# Editing a minibinder against a Holdemania amidohydrolase family protein

A phenylalanine marks this site on a nicotinamide-nucleotide amidohydrolase family protein from Holdemania. It sits on a β-strand, beside a helix bearing arginines, a threonine and an isoleucine. The starting design, a 65-residue minibinder, was modelled against both elements. All structures and binding effects below come from computation, and none should be taken as an experimental result.

Target sequence: MKANSMAELAELIRQKQWTLCSCESCTGGLFSSRLTEVPGVSAFFKGGVVTYWTEVKTNVVHVDPAIIEAEGVVSEATAKAMAEQCAELMHCDMAVAFTGNAGPDVMENKPAGMICTAIHVPGQTWTFTDLLNGTRQEVREQIVERVTERSLTILRQIW

Starting binder sequence: SASDRRVTVTRDGVSFSYTADELEALYEEVQREGGADSPAARRRRRDPDVIDPRDIPLLLLLLRQ

Structure prediction before any mutation:
């Protein structure tokens, strides 16, 4: 994680008076863990859901099972639904979501290191597909860093 | 390769999805037309099937992070 990226993200969100939630699959809570290292994030971070099994995505977060049937859990469509449904569930302005193959094992004949993510704000969602290199832990750390940096970039542009 | 990275923006229920290569090609075309505020780029903004050219620099930056 680049120095101050998460702290800078936290400050921007707090200044805007938005609330944030997370929906994490392959990252297992790592985004939320890194965010909560920053003192004072309870002012805006409502919480997150770790949707590790498919049925947690559909039954707890309310991702439409038709999306998963059509696109799989490793997809931008599923990441989008995870972020948007989590924001609705938690009544948050902003949500981030992570789903993919951290490796070495894979699902859906999609490669190890293929991660789909989403950043949701009111009226707009960005989704990404990344193919990351490294160990399982390196992939998880890299994608958390990318979503943090992309969130900063997006918020600076829209604010 | 860079073609393996993809960004999709969804705004008001409309989605546009691009690789870095597709965005770079579109950006170069917009620049040849005189930039994002040129008459040609303003015509592109009225087309509901294409992304607003003013968003291209943001999307390229996001894909490179």
């Amino acid at each position: 994680m680049k120095a101050n990226s998460m702290a800078e993200l936290a400050e921007l969100i707090r200044q805007k008076q938005w609330t944030l939630c997370s929906c994490e699959s392959c990252t297992g809570g790592l985004f939320s863990s890194r965010l909560t290292e920053v003192p004072g994030v309870s002012a805006f971070f409502k919480g997150g859901v770790v949707t590790y099994w498919t049925e947690v995505k559909t039954n707890v977060v309310h991702v439409d099972p038709a999306i998963i049937e059509a696109e799989g859990v490793v997809s931008e469509a599923t990441a989008k639904a995870m972020a948007e449904q989590c924001a609705e569930l938690m009544h948050c302005d902003m949500a981030v979501a992570f789903t993919g193959n951290a490796g070495p094992d894979v699902m859906e004949n999609k490669p190890a290191g293929m991660i789909c993510t989403a950043i949701h704000v009111p009226g707009q969602t960005w989704t990404f597909t990344d193919l990351l290199n490294g160990t399982r832990q390196e992939v998880r750390e890299q994608i958390v860093e990318r979503v943090t940096e992309r969130s900063l970039t997006i918020l600076r542009q829209i604010w | 390769s860079a073609s393996d990275r993809r960004v999709t923006v969804t705004r008001d229920g409309v989605s546009f999805s691009y690789t870095a290569d597709e965005l770079e090609a579109l950006y170069e075309e917009v620049q040849r037309e005189g930039g994002a505020d040129s008459p040609a780029a303003r015509r592109r903004r009225r087309d509901p099937d294409v992304i607003d050219p003013r968003d291209i620099p943001l999307l390229l930056l996001l894909l490179r992070q």

The binder's first strand paired with the target's strand, with backbone hydrogen bonds from binder R6, T8 and T10 to target T129, T127 and T125, respectively. Its third helix and tail lay against the target helix spanning R146 to Q157. Each candidate was made from the template, meaning the best design so far, and compared with it. All edits are to the binder.

## V7I

V7, in the first strand, packed against target F128. With isoleucine there, predicted affinity was essentially unchanged, and the template was kept. I7 still met F128, and binder R5 picked up a salt bridge to target D130. Both residues are hydrophobic, β-branched and suited to strands, which probably made them interchangeable.

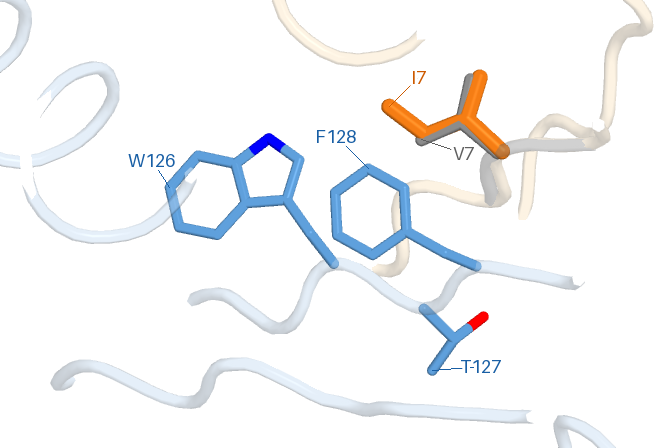
V7I beside target W126, T127 and F128, with the old side chain gray, the new one orange and target residues blue. In every panel, a dashed line is a polar contact in that particular model; the text goes by what most predictions agree on, which may be fewer bonds.

## R6L, T10V and L62I

R6 and T10 paired through their backbones with target T129 and T125, and T10 also touched target K80. L62, in the third helix, packed against target F128, R150, T153 and I154, with a backbone-mediated hydrogen bond to R150.

The candidate underperformed badly in silico and was dropped. It had no reliable pose from which to read contacts. Two polar strand residues had become hydrophobic and a helix had received a β-branched residue, but the effects could not be separated.

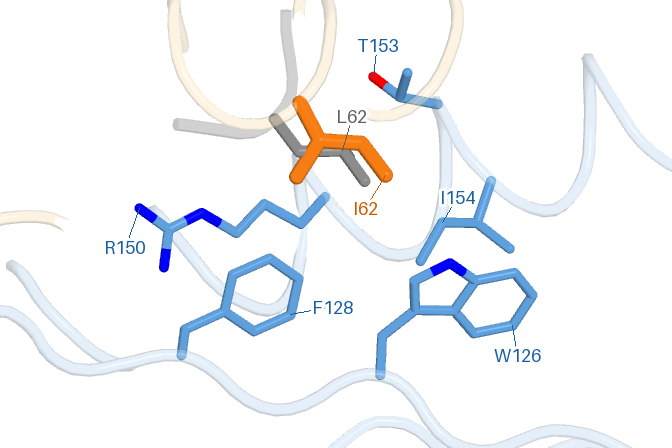
L62I with target W126, F128, R150, T153 and I154.

## D4N

D4, in the N-terminal loop, only grazed target T129 and L131. Swapping its acid for an amide was predicted to leave binding about the same, so the template stood. N4 brushed T129 alone, and the charge at this peripheral position seemed to matter little.

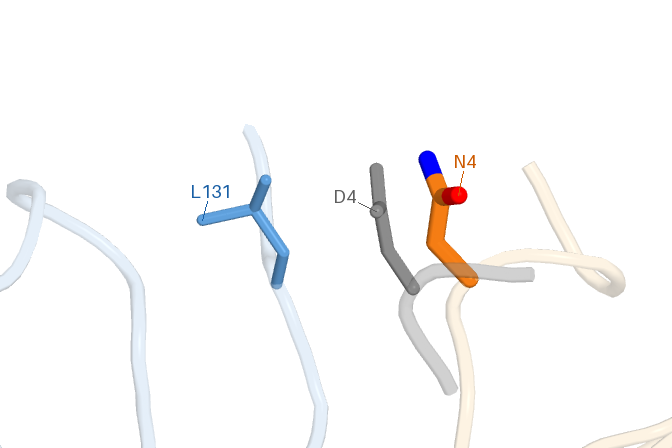
D4N near target L131.

## L62G

This edit removed the leucine side chain lying among target F128, R150, T153 and I154. A large predicted loss followed, and the candidate was set aside. The complex could not be modelled with confidence. Glycine offers no side chain for packing and makes helices more flexible, and either effect could have unsettled this end of the binder.

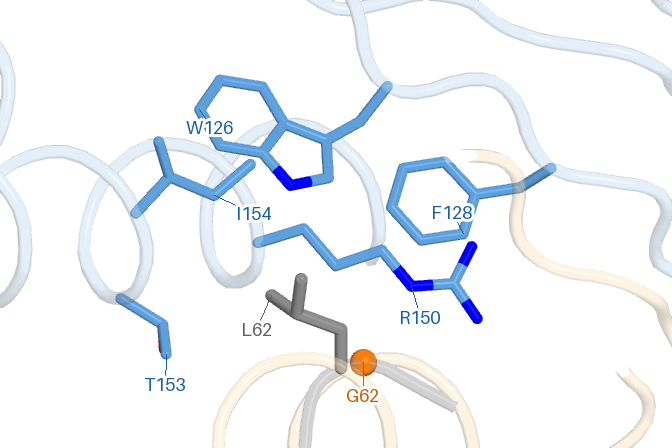
L62G laid onto the earlier design's pose, with target W126, F128, R150, T153 and I154.

## R6H

R6 helped join the strands through its backbone hydrogen bond to target T129. Histidine was predicted to weaken binding and was not kept. H6 packed against target E76 and hydrogen-bonded to it, while binder L58 gained contact with target T153 and I154, but the bond to T129 disappeared. The new contacts may have been poor compensation for frayed strand pairing.

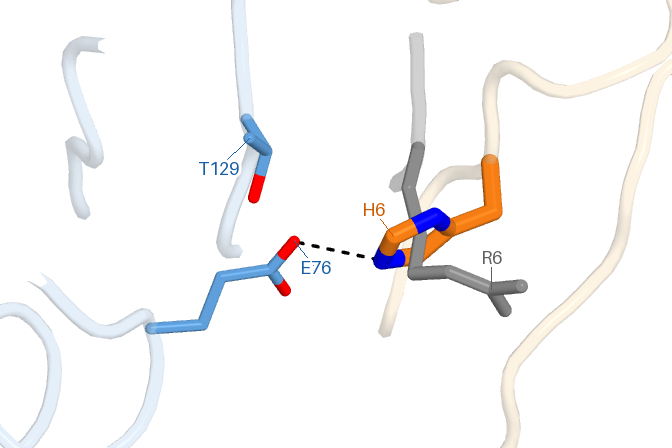
R6H with target E76 and T129.

## D55E

D55, in the third helix, had no persistent contact with the target. Predicted affinity was higher with glutamate, and this candidate became the template. E55 made no lasting contact either, so the interface did not explain the gain. Glutamate generally suits helices better than aspartate and may have steadied the binder.

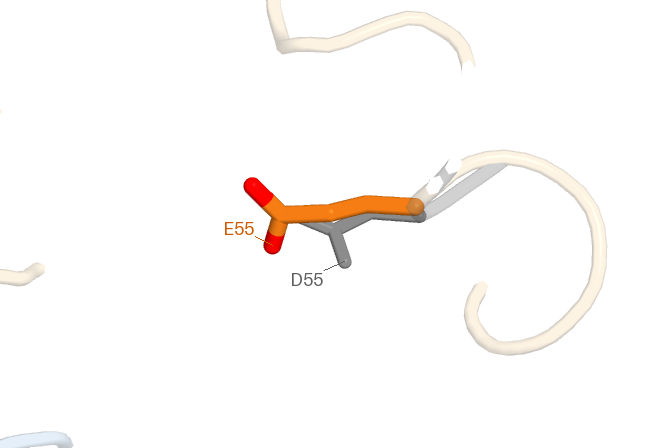
D55E, with no target residue close enough to be drawn.

## R5K, T8N and L62Q

R5, in the N-terminal loop, lay near the like charges of target R146 and R150. T8 hydrogen-bonded to target E76 and paired with the backbone of target T127, while L62 rested against F128 and the neighbouring target helix.

Together the edits were predicted to impair binding severely, and none was carried forward. No dependable pose emerged. Asparagine is a poor strand former and glutamine put a polar group on a largely hydrophobic patch, although no single edit could be blamed.

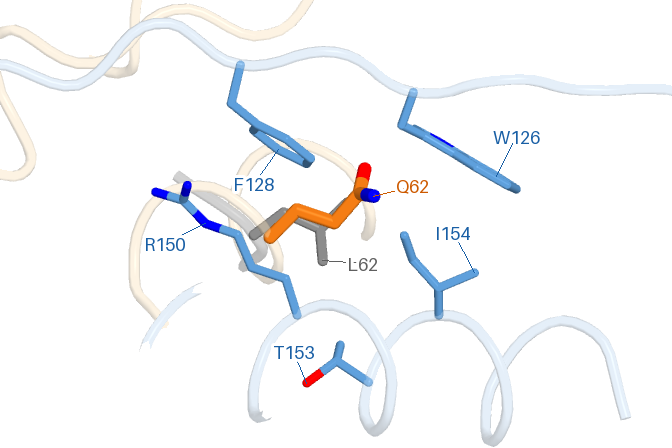
L62Q laid onto the earlier design's pose, with target W126, F128, R150, T153 and I154.

## A20F

A20 sat in the first helix, without sustained target contact. The phenylalanine candidate outperformed the template in silico and replaced it. F20 also stayed off the target, while binder Q65 regained a backbone-mediated hydrogen bond to target R146 that the starting design had shown. The ring may have improved packing within the binder, but the contacts gave no direct explanation.

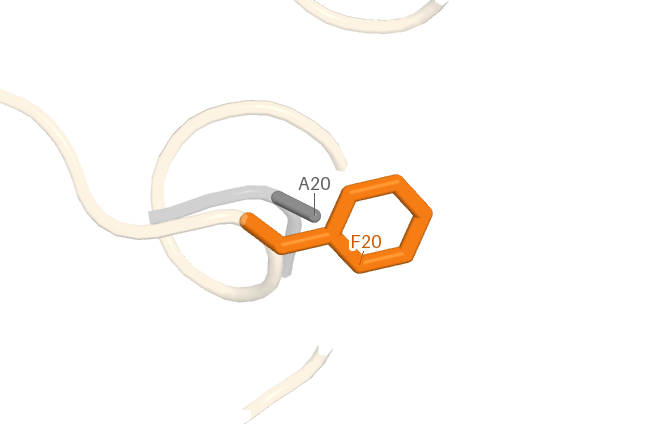
A20F, with no target residue within drawing range.

## L61P

L61, in the third helix, packed against target T153. Predicted affinity was much lower with proline, and the edit was discarded. P61 scarcely reached T153, and binder Q65 lost its bond to target R146, although binder L58 gained a backbone-mediated hydrogen bond to target Q157. Proline lacks the amide hydrogen needed for helical bonding and probably distorted this segment.

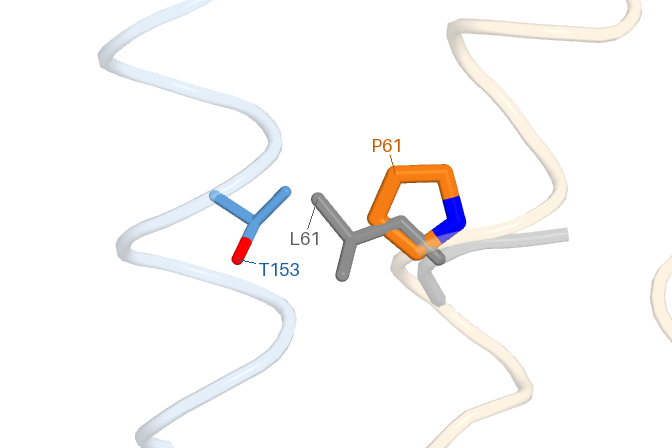
L61P beside target T153.

## V7T, R11K and E55A

V7 packed against target F128. R11, further along the strand, packed against target Q124 and hydrogen-bonded to it, while E55 only skimmed Q124 in this template.

The combination gave a predicted loss, so the template stayed. T7 kept the F128 contact and hydrogen-bonded to the backbone of target T127, but neither K11 nor A55 held on to the target. Binder T8 lost its pairing with T127, binder V9 left Q124, and binder R6 shifted its packing from target E76 to T129. New contacts from T8 to E76 and from binder L62 to target W126 evidently did not compensate. The strand may have sat less securely, though which edit was responsible remained unclear.

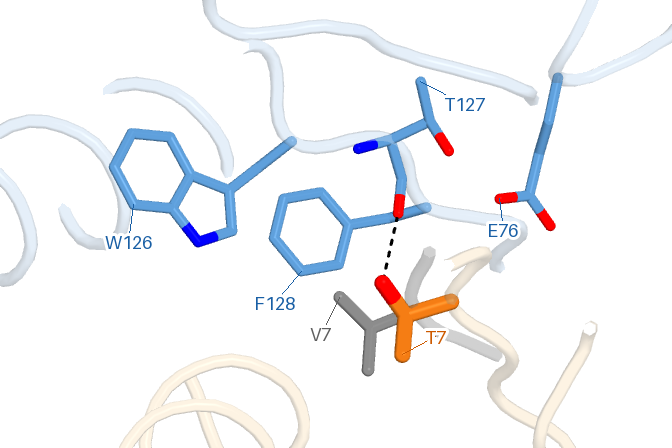
V7T with target E76, W126, T127 and F128.

## F16H

F16 belonged to the second strand and had no stable contact with the target. Histidine brought neither a clear predicted gain nor a loss, and was not adopted. H16 likewise stayed clear of the interface, suggesting that this position tolerated a more polar ring.

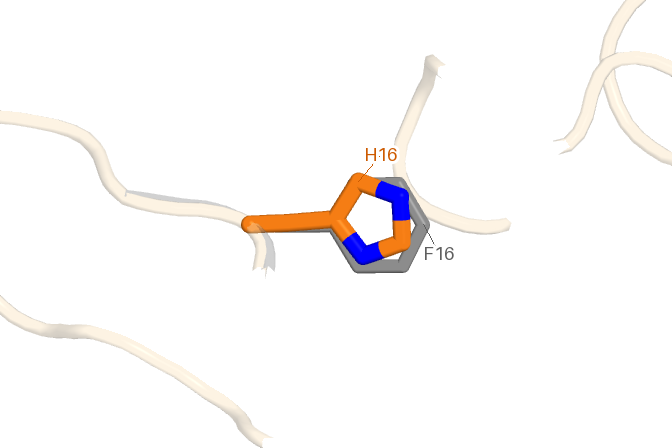
F16H, with no target residue near enough to be shown.

## V7I with F20 and E55 in place

The valine against target F128 was again changed to isoleucine, now on the updated template. Predicted affinity held roughly level, and V7 was retained. I7 packed against F128 as before. Binder Q65 lost its bond to target R146, which suggested that this bond could come and go at little cost.

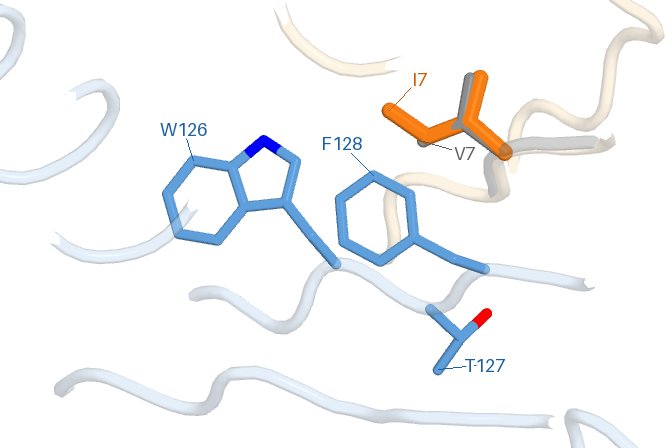
V7I alongside target W126, T127 and F128.

## A2L, V7I and Y27E

A2, in the N-terminal loop, and Y27, in the first helix, had no regular target contacts, whereas V7 lay against target F128. This set was predicted to strengthen binding, and all three edits entered the template.

I7 kept the F128 contact, and neither L2 nor E27 engaged the target. Since V7I alone had been neutral, the gain probably involved one or both of the other edits, perhaps in combination with it. The contacts did not reveal how.

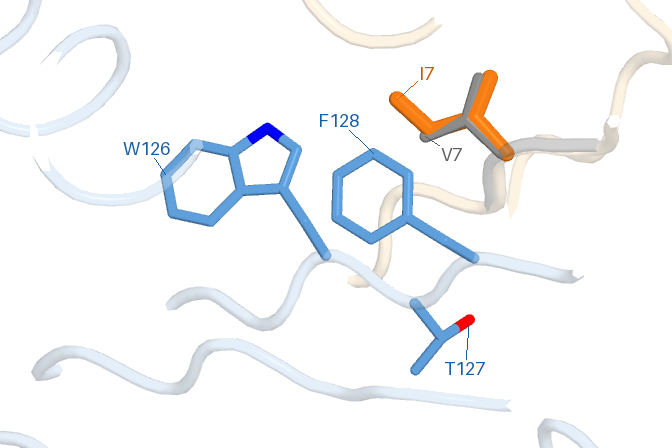
V7I, one edit of this set, with target W126, T127 and F128.

## I7N

I7 presented a hydrophobic side chain to the ring of target F128. Asparagine produced a steep predicted loss and was rejected. N7 still touched F128, but binder D4 and R6 lost their packing against target L131 and E76, respectively. A polar amide is a poor partner for this ring, and asparagine's low strand preference may also have loosened the preceding residues.

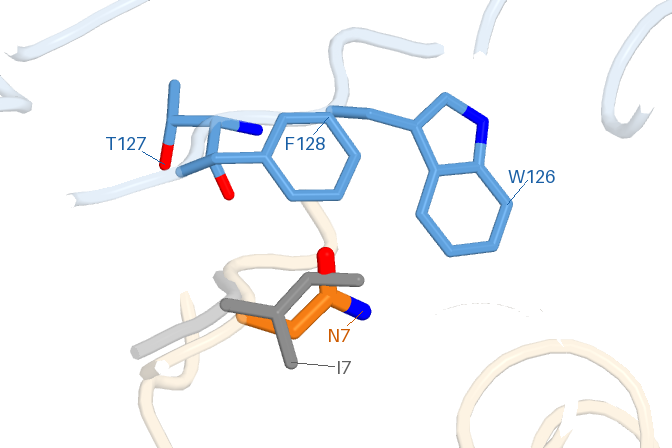
I7N facing target W126, T127 and F128.

## R5K

In this template, R5 formed a salt bridge with target D130 while lying near target R146 and R150. Lysine underperformed in silico, so arginine stayed. K5 remained near the like charges but lost the salt bridge, and binder Q65 lost its bond to R146. Arginine's longer reach and broad guanidinium group probably let it offset the repulsion by engaging D130.

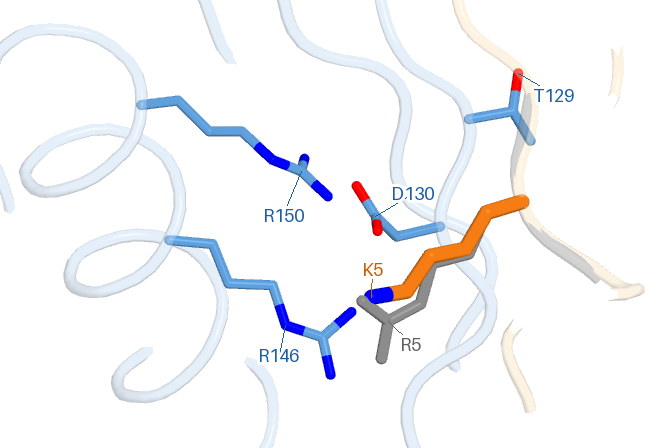
R5K with target T129, D130, R146 and R150.

## L62A

L62 packed against target F128, R150, T153 and I154. With alanine, predicted affinity was about the same, and the template was retained. A62 still touched F128 and I154 and kept the backbone-mediated bond to R150. Binder L58 now packed against T153, binder L63 formed a backbone-mediated bond to R150, and binder Q65 packed against R150 while losing its bond to R146.

Neighbours thus appeared to cover for the smaller side chain. Although glycine was tried on an earlier template, the contrast suggested that helix stability and a little hydrophobic contact mattered more here than bulk.

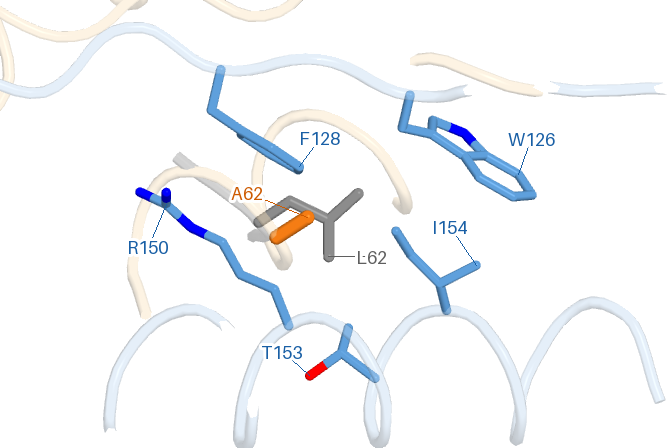
L62A with target W126, F128, R150, T153 and I154.

## The resulting design

The best design carried A2L, V7I, A20F, Y27E and D55E. Its predicted affinity was far higher than that of the starting design, and its interface was modelled with confidence. Of the edited positions, only I7 made steady contact with the target.

Final binder sequence: SLSDRRITVTRDGVSFSYTFDELEALEEEVQREGGADSPAARRRRRDPDVIDPREIPLLLLLLRQ

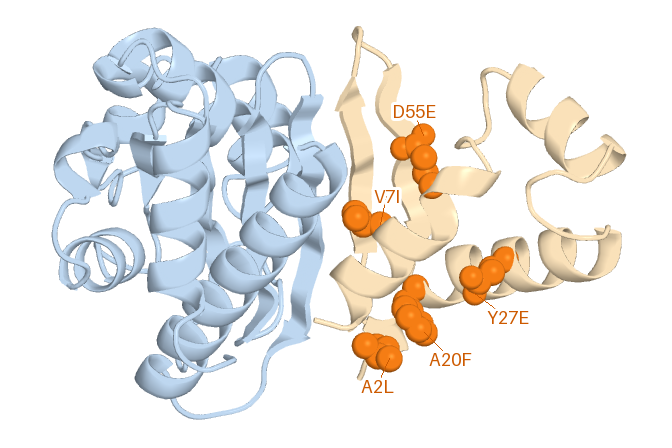
The whole final complex, with the target pale blue, the binder pale orange and side chains that differ from the start as orange spheres.

## What this target wants from a binder

The predictions favor a binder strand paired with target T125, T127 and T129 through binder positions 10, 8 and 6. Position 7 suits valine or isoleucine against target F128, and arginine is preferred to lysine at 5, near target D130, and to histidine at 6. Binder T8 at target E76, V9 at W126, T10 at K80 and R11 at Q124 complete the modelled strand interface, though none was edited alone.

They also favor an intact binder helix, with L58 against target Q157, L61 against target T153, and leucine or alanine at 62 against target F128 and I154, followed by Q65 reaching target E149 and T153. The clearest choices to avoid are asparagine at 7, proline at 61 and glycine at 62. Positions away from the target deserve attention too, since E55 and F20 each gave a predicted gain without a steady contact of their own.